# Nanobody variants against a HigA family antidote protein

The target is an addiction module antidote protein of the HigA family, from Pseudomonadota.

Target sequence: MPTTSKSPTITKETTTTASTLLPPVHPGEILREEFMLPLALSSNALARAIGVTPARVNDIANEKRGITADTALRLARYFGTTADVWINLQKRFELETARRELGDALARIHPRAA

Starting nanobody (VHH), numbered sequentially like the target: QVQLQESGGGLVQAGGSLRLSCAVSGSFSSILFEGWYRQAPGKQREFVASIRSEGRTNYRDSVKGRFTISRDNAKNTVYLQMNSLKPEDTAVYYCNALVRGASDPSYWDLYWGQGTQVTVSS

This is the structural model for those sequences.
Amino acid sequence: MPTTSKSPTITKETTTTASTLLPPVHPGEILREEFMLPLALSSNALARAIGVTPARVNDIANEKRGITADTALRLARYFGTTADVWINLQKRFELETARRELGDALARIHPRAA
Amino acid sequence: QVQLQESGGGLVQAGGSLRLSCAVSGSFSSILFEGWYRQAPGKQREFVASIRSEGRTNYRDSVKGRFTISRDNAKNTVYLQMNSLKPEDTAVYYCNALVRGASDPSYWDLYWGQGTQVTVSS
């Protein structure tokens, strides 16, 4: 089964009005498509390199599992970035998924403005 | 701070070609990779192509041999040359880039463009 995240199909012109209407990007898609595949890294090879199980890497790359802080630090060390890359991807995905699931509930909350 | 701007979309007949551009501007120190994704009406977003700073590329299988990603480092611009276009290539195309900030070089983030429409008529 693909990830449990629900991404409503956005087919209208509203992208200019609300950047949050872009489909959520699972960090596993970025890991797989922008890191693993271009560098010819299998799940097994990456798992050995960062000291985790192949199942964990495979589940992340197939968008079935999120990236924890522990994994983010290991990926950052291996790929030469900061852990923030992975944490921000994970948090952005969670926020956008939750925003879409909450829908009208957020609109009913009135900001405590000045 | 960092902005990505796509251009080059439009209407083209099947079998035709288009060249998309994605320019990265703003305050940044380096780019680790740039990529293209697309979303057709009623469908999930899908990966199309990527290029890393060292030149390594990755393509969705359905576009291999038809699409070519390249970059001009002097202009901080990535290009997607799309040849032999098919109606199923019709979508909004979005670029992204993983960018290191200029003022905090320990900070990286992924930025997205606003999208450019590609329509391939049969």
């Amino acid at each position: 089964m693909p990830t449990t995240s629900k991404s409503p199909t956005i087919t209208k012109e509203t992208t200019t009005t609300a950047s949050t209407l872009l489909p959520p990007v699972h960090p596993g898609e970025i890991l797989r498509e922008e890191f693993m595949l271009p560098l010819a890294l299998s799940s097994n090879a990456l798992a050995r390199a960062i000291g985790v199980t192949p199942a964990r890497v495979n589940d992340i790359a197939n968008e079935k599992r999120g990236i924890t802080a522990d994994t983010a630090l290991r990926l950052a060390r291996y790929f030469g970035t900061t852990a923030d890359v992975w944490i921000n991807l994970q948090k952005r995905f969670e926020l956008e998924t939750a925003r879409r699931e909450l829908g009208d509930a957020l609109a009913r909350i009135h900001p405590r403005a000045a | 701070q960092v902005q990505l701007q796509e251009s080059g979309g439009g209407l083209v007949q099947a079998g035709g070609s288009l060249r998309l551009s994605c320019a990265v501007s703003g305050s940044f120190s380096s780019i680790l990779f740039e990529g293209w994704y697309r979303q057709a009406p009623g469908k999930q977003r899908e990966f199309v192509a990527s290029i890393r700073s060292e030149g390594r590329t990755n393509y969705r299988d359905s576009v291999k041999g038809r699409f070519t990603i390249s970059r001009d480092n002097a202009k901080n611009t990535v290009y997607l040359q799309m040849n032999s276009l098919k109606p199923e290539d019709t979508a909004v195309y979005y670029c992204n880039a993983l960018v290191r900030g200029a003022s905090d070089p320990s900070y990286w983030d992924l930025y997205w463009g606003q999208g450019t429409q590609v329509t391939v008529s049969s």

All structures and binding effects described here are computed predictions, not measurements.

## 1. Arg56Asn and Leu98Lys

In the starting binder, the current lead, Arg56 in CDR2 rests against target Leu39, and Leu98 in CDR3 against target Val85. With Arg56Asn and Leu98Lys, predicted affinity falls far below that of the lead, and both edits are dropped.

No reliable pose emerges. A charged lysine beside a nonpolar valine is a plausible cause, but the shorter asparagine may also contribute.

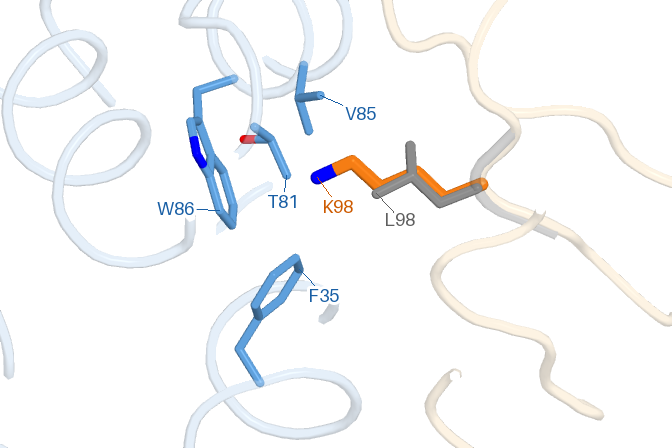
Leu98Lys, overlaid on the earlier pose near target Phe35, Thr81, Val85 and Trp86, with the old side chain gray, the new one orange and target residues blue. In every panel, a dashed line is a polar contact in that particular model; a bond that most other predictions lack is treated as absent in the text.

## 2. Asn58Asp

Binder Asn58, in CDR2, hydrogen bonds to the backbone and side chain of target Glu33 and lies against target Leu37 and Pro38. The predicted effect of Asn58Asp on affinity is strongly detrimental, so the edit is discarded.

The complex cannot be modelled with confidence. Aspartate is about the size of asparagine but negatively charged, and it probably repels the target glutamate.

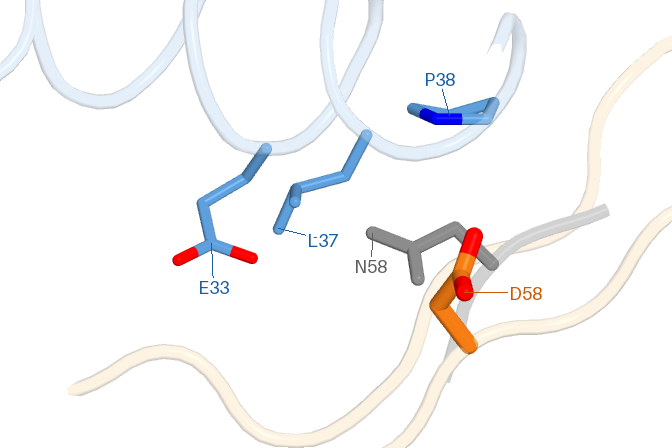
Asn58Asp beside target Glu33, Leu37 and Pro38.

## 3. Ser50Phe

Binder Ser50, in CDR2, forms a hydrogen bond with target Glu34. The variant carrying Ser50Phe is predicted to bind less well than the current lead and is not kept.

The ring contacts target Glu34 and Pro38 but cannot supply the hydrogen bond. The pose shifts, and although new contacts form elsewhere, binder Leu32 and Phe33 both lose target Phe35. The site likely has too little room for a ring.

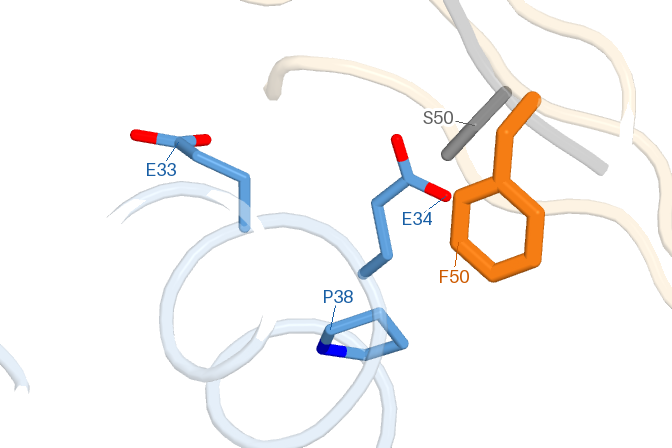
Ser50Phe with target Glu33, Glu34 and Pro38.

## 4. Phe33Asp

Binder Phe33, in CDR1, sits against target Ile30, Glu34 and Phe35. Predicted affinity is greatly diminished by Phe33Asp, and the lead is unchanged.

The variant has no dependable pose. Aspartate removes a broad nonpolar surface and brings a negative charge toward target Glu34, either of which could account for the loss.

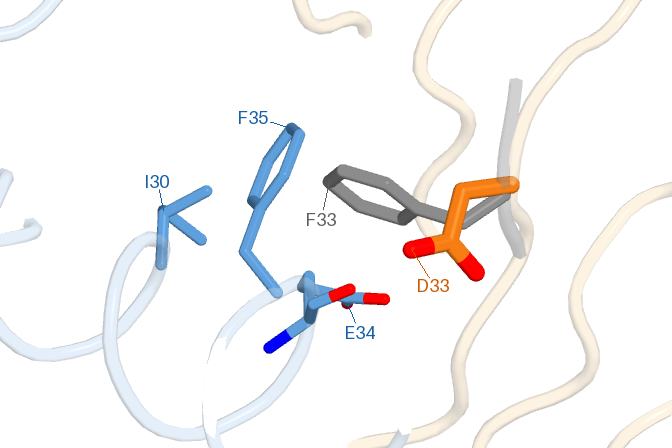
Phe33Asp among target Ile30, Glu34 and Phe35.

## 5. Ser50Ile and Leu98Phe

These edits replace binder Ser50, hydrogen bonded to target Glu34, and binder Leu98, which touches target Val85. Their combined effect on computed affinity is heavily unfavorable, and neither is retained.

The binder's placement becomes uncertain. Like phenylalanine before it, isoleucine at position 50 adds bulk and removes the hydroxyl, but crowding at position 98 cannot be excluded.

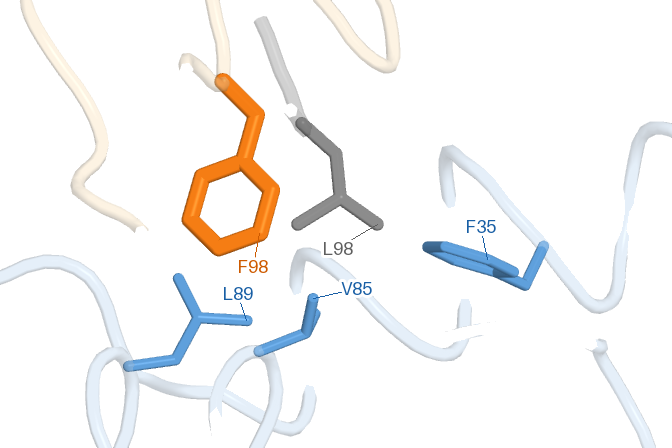
Leu98Phe near target Phe35, Val85 and Leu89.

## 6. Glu34Tyr and Arg56Pro

The binder's own Glu34, in CDR1, only grazes target Glu34, while binder Arg56 contacts target Leu39. Carrying Glu34Tyr and Arg56Pro, the binder is predicted to outperform the current lead by a wide margin, and it becomes the new lead.

Binder Tyr34 still makes little contact, and Pro56 now meets target Pro38. These small differences hardly explain the gain. Removing an acid near target Glu34 may relieve repulsion, and proline may stiffen CDR2, but neither edit is tested alone.

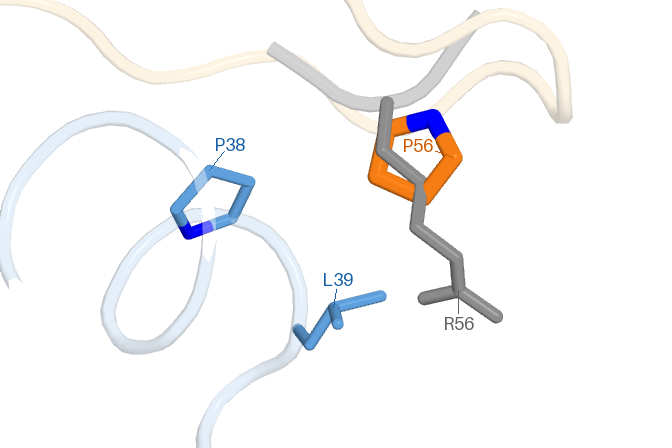
Arg56Pro beside target Pro38 and Leu39.

## 7. Arg52Tyr

Binder Arg52, in CDR2, hydrogen bonds to the backbone of target Glu34 and lies along target Pro38 and Leu39. With Arg52Tyr, predicted affinity drops sharply relative to the current lead, which stays in place.

Tyrosine reproduces all of these contacts. Elsewhere, binder Tyr37 and Asn96 gain contacts with target Glu34, while binder Leu32 loses target Phe35 and binder Pro56 loses target Pro38. The ring may fit poorly with its present CDR2 neighbors, although the contacts do not account for so large a loss.

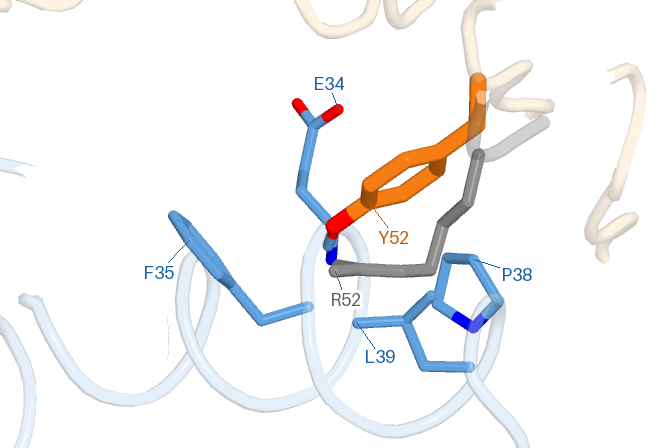
Arg52Tyr with target Glu34, Phe35, Pro38 and Leu39.

## 8. Phe33Met and Arg52Lys

In the current lead, Phe33 touches target Glu34 and Phe35, and Arg52 bridges the target's Glu34 backbone, Pro38 and Leu39. The expected effect of Phe33Met with Arg52Lys is a severe loss of affinity, so both are set aside.

No convincing pose is found. Methionine remains nonpolar and lysine remains positive, but each replaces a flat group with a flexible chain. Shape may therefore matter at one or both positions.

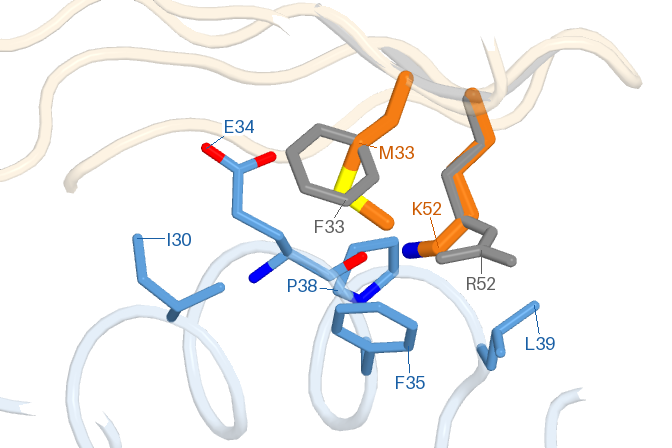
Phe33Met and Arg52Lys, overlaid on the earlier pose near target Ile30, Glu34, Phe35, Pro38 and Leu39.

## 9. Gly35Val and Glu54Gln

Binder Gly35 in CDR1 has only marginal contact with target Glu34, as does binder Glu54 in CDR2 with target Leu39. The variant with Gly35Val and Glu54Gln is predicted to bind far more weakly than the current lead and is dropped.

Its pose is unresolved, and the sparse original contacts offer no explanation. A branched valine could crowd the space left by glycine, though the charge change at position 54 may also matter.

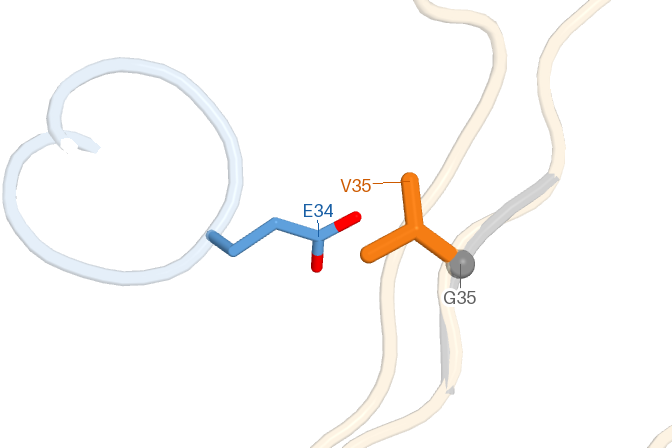
Gly35Val, overlaid on the earlier pose beside target Glu34.

## 10. Phe33Tyr and Leu110Asp

Binder Phe33 contacts target Glu34 and Phe35, and Leu110 in CDR3 nestles against target Ile30 and Leu89. Predicted affinity is much reduced by Phe33Tyr with Leu110Asp, and the lead stands.

The model yields no trustworthy complex. Burying aspartate against two hydrophobic residues is probably costly, and the added hydroxyl at position 33 could compound the problem.

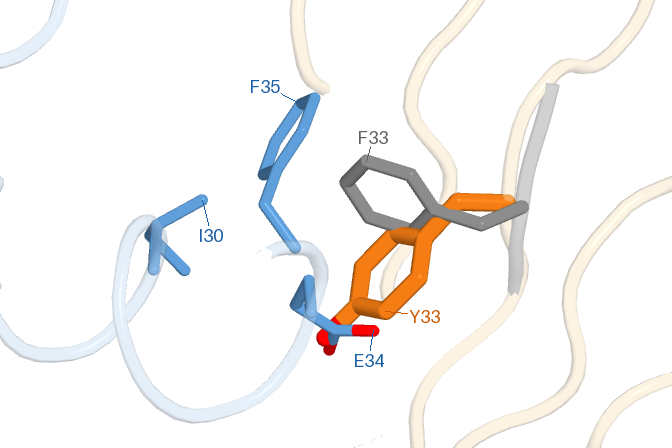
Phe33Tyr, overlaid on the earlier pose near target Ile30, Glu34 and Phe35.

## 11. Arg52Tyr and Leu110Tyr

Tyrosine replaces both binder Arg52, which contacts target Glu34, Pro38 and Leu39, and binder Leu110, which contacts target Ile30 and Leu89. The computed effect on affinity is strongly negative, and the pair is not adopted.

Tyr52 keeps only target Leu39. Tyr110 preserves the leucine's contacts, adds a hydrogen bond to target Glu34 and bonds through the backbone with target Arg92. Binder Asn96 also bonds to target Glu34. Arg52Tyr alone already causes a large predicted loss in this lead, so the extra bonds provide no rescue and Tyr110 cannot be judged separately.

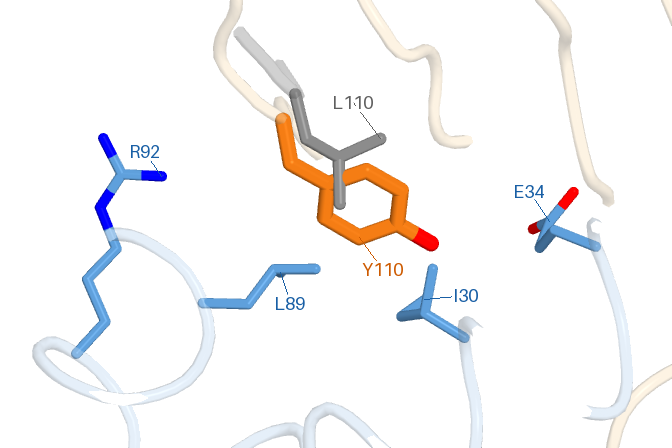
Leu110Tyr among target Ile30, Glu34, Leu89 and Arg92.

## 12. Arg52Phe and Asn58Arg

Binder Arg52 and Asn58 hydrogen bond to target Glu34 and Glu33, respectively, and both touch target Pro38. A binder carrying Arg52Phe and Asn58Arg is predicted to fall well short of the current lead, so neither edit continues.

Phe52 covers target Pro38 and Leu39 but cannot bond to the Glu34 backbone. Arg58 forms a salt bridge with target Glu33, while binder Ser50 loses a bond to that residue's backbone and binder Pro56 leaves target Pro38. Two bulky neighbors may crowd CDR2, outweighing the new charge pair.

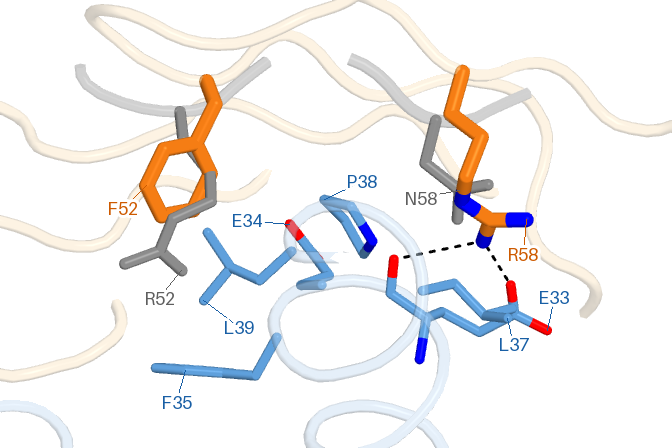
Arg52Phe and Asn58Arg with target Glu33, Glu34, Phe35, Leu37, Pro38 and Leu39.

## 13. Phe33Leu and Asp109Leu

Binder Phe33 lies against target Glu34 and Phe35. Asp109, in CDR3, hydrogen bonds to target Asn88 and forms a salt bridge with target Arg92. With Phe33Leu and Asp109Leu, modelled affinity declines steeply, and the current lead is kept.

Leu33 retains both contacts, whereas Leu109 merely rests on target Arg92. The pose moves, and binder Arg52 loses its bond to the target backbone. The missing polar interactions are a likely cause, though the smaller residue at position 33 may share responsibility.

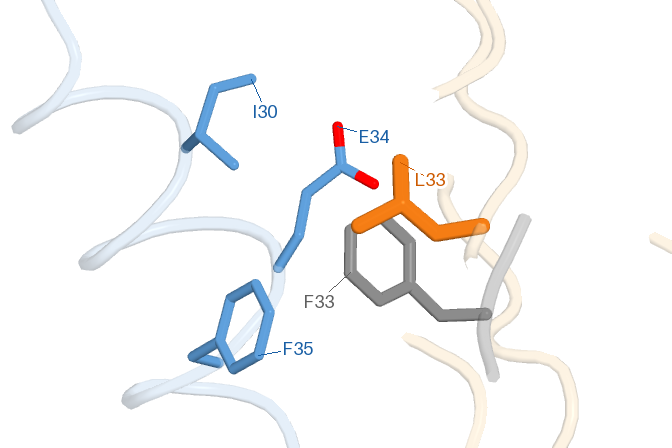
Phe33Leu near target Ile30, Glu34 and Phe35.

## 14. Pro56Ile and Asn58Ala

Binder Pro56 touches target Pro38, while Asn58 bonds twice to target Glu33 and contacts target Leu37 and Pro38. The predicted effect of Pro56Ile with Asn58Ala on affinity is beneficial, and this variant becomes the current lead.

Both new residues keep the nonpolar contacts, but the bonds to target Glu33 disappear. Binder framework residues Tyr37, Gln39 and Phe47 gain contacts with target Glu34, Leu22 and Leu37, respectively. The small alanine may let the surfaces settle together, or isoleucine may cover Pro38 better. In this combination, the lost hydrogen bonds appear dispensable.

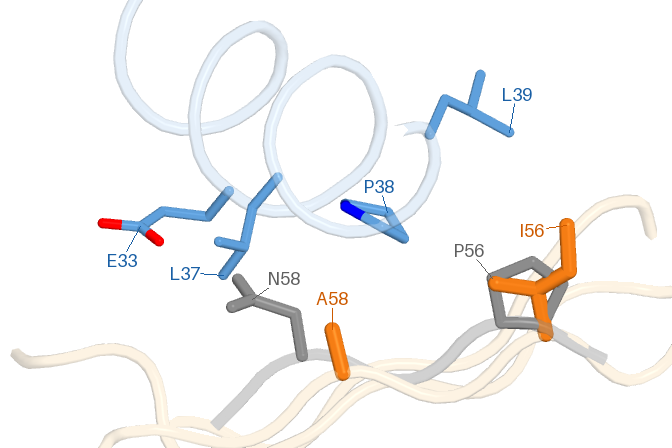
Pro56Ile and Asn58Ala with target Glu33, Leu37, Pro38 and Leu39.

## 15. Asp109Ile and Leu110Met

Binder Asp109 touches target Asn88 and pairs with target Arg92, and Leu110 contacts target Ile30 and Leu89. The variant carrying Asp109Ile and Leu110Met is expected to bind more weakly than the current lead and is discarded.

Met110 maintains the leucine's contacts, but Ile109 finds no stable partner. Binder Arg45 also loses a bond to the backbone of target Pro24. As with Asp109Leu, the missing salt bridge is a plausible cause, although neither variant isolates it.

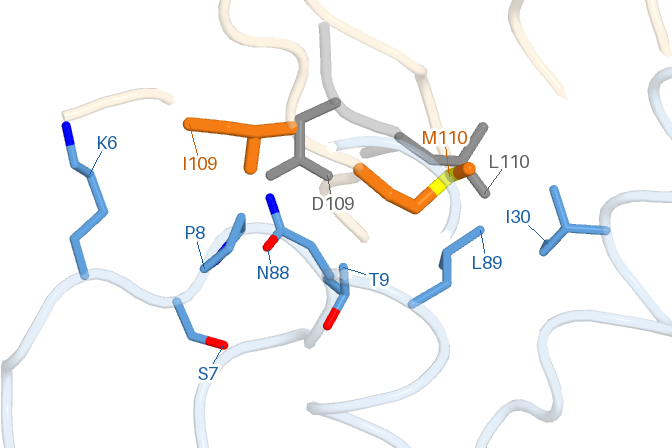
Asp109Ile and Leu110Met, shown with target Lys6, Ser7, Pro8, Thr9, Ile30, Asn88 and Leu89.

## 16. Arg52Tyr alongside Ile56 and Ala58

Binder Arg52 still bonds to the backbone of target Glu34 and contacts target Pro38 and Leu39. Predicted affinity improves over the current lead with Arg52Tyr, and the edit is carried forward.

Tyrosine again preserves the arginine's contacts, and this time the pose shifts. Binder Leu98 reaches target Phe35, Trp108 makes a backbone hydrogen bond with target Thr82, and Asp109 bonds to target Asn88. Binder Tyr107 loses its bond to Asn88, and Trp108 leaves target Val85. This variant differs from variant 7 only at positions 56 and 58, suggesting that those neighbors determine whether the ring is accommodated.

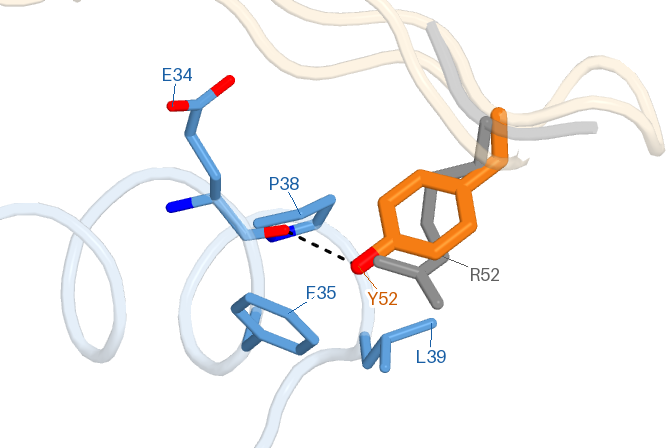
Arg52Tyr near target Glu34, Phe35, Pro38 and Leu39, with the previous binder overlaid on the new pose.

## Final design and target preferences

Variant 16 is the best design overall, differing from the start by Glu34Tyr, Arg52Tyr, Arg56Ile and Asn58Ala. Its interface is modelled with confidence, and its predicted binding is far stronger than that of the starting nanobody.

Final sequence: QVQLQESGGGLVQAGGSLRLSCAVSGSFSSILFYGWYRQAPGKQREFVASIYSEGITAYRDSVKGRFTISRDNAKNTVYLQMNSLKPEDTAVYYCNALVRGASDPSYWDLYWGQGTQVTVSS

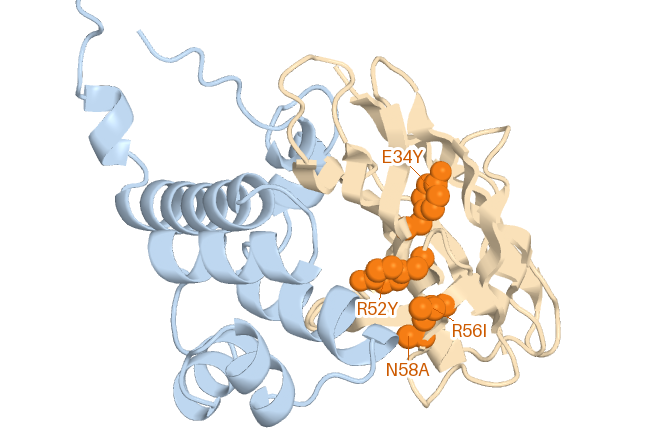
The final complex, with the target pale blue, the binder pale orange and side chains that differ from the start as orange spheres.

The predictions favor a largely uncharged CDR2 surface over target Leu37, Pro38 and Leu39, with binder Ile56, a small Ala58 and Tyr52 bonding to the target's Glu34 backbone. Tyrosine at position 52 is favored only with those neighbors. Around target Ile30, Phe35 and Val85, the preferred designs keep hydrophobic binder residues Phe33, Leu98 and Leu110, although only position 33 is edited alone.

Charge pairs anchor the modelled interface, joining binder Asp109 to target Arg92 and binder Arg45 to target Glu29. Binder Tyr37 and Asn96 hydrogen bond to target Glu34. Further aromatic contacts, never varied here, run from binder Phe47 to target Leu37, from Tyr94 and Trp112 to target Leu22 and Val25, and from Tyr107 and Trp108 to target Thr82.

The predictions disfavor acids facing target Glu33 and Glu34, and bulk at binder position 50. With less certainty, because the edits are paired, they also argue against charges in the hydrophobic contacts, enlarging binder Gly35 and replacing binder Asp109 with a nonpolar side chain.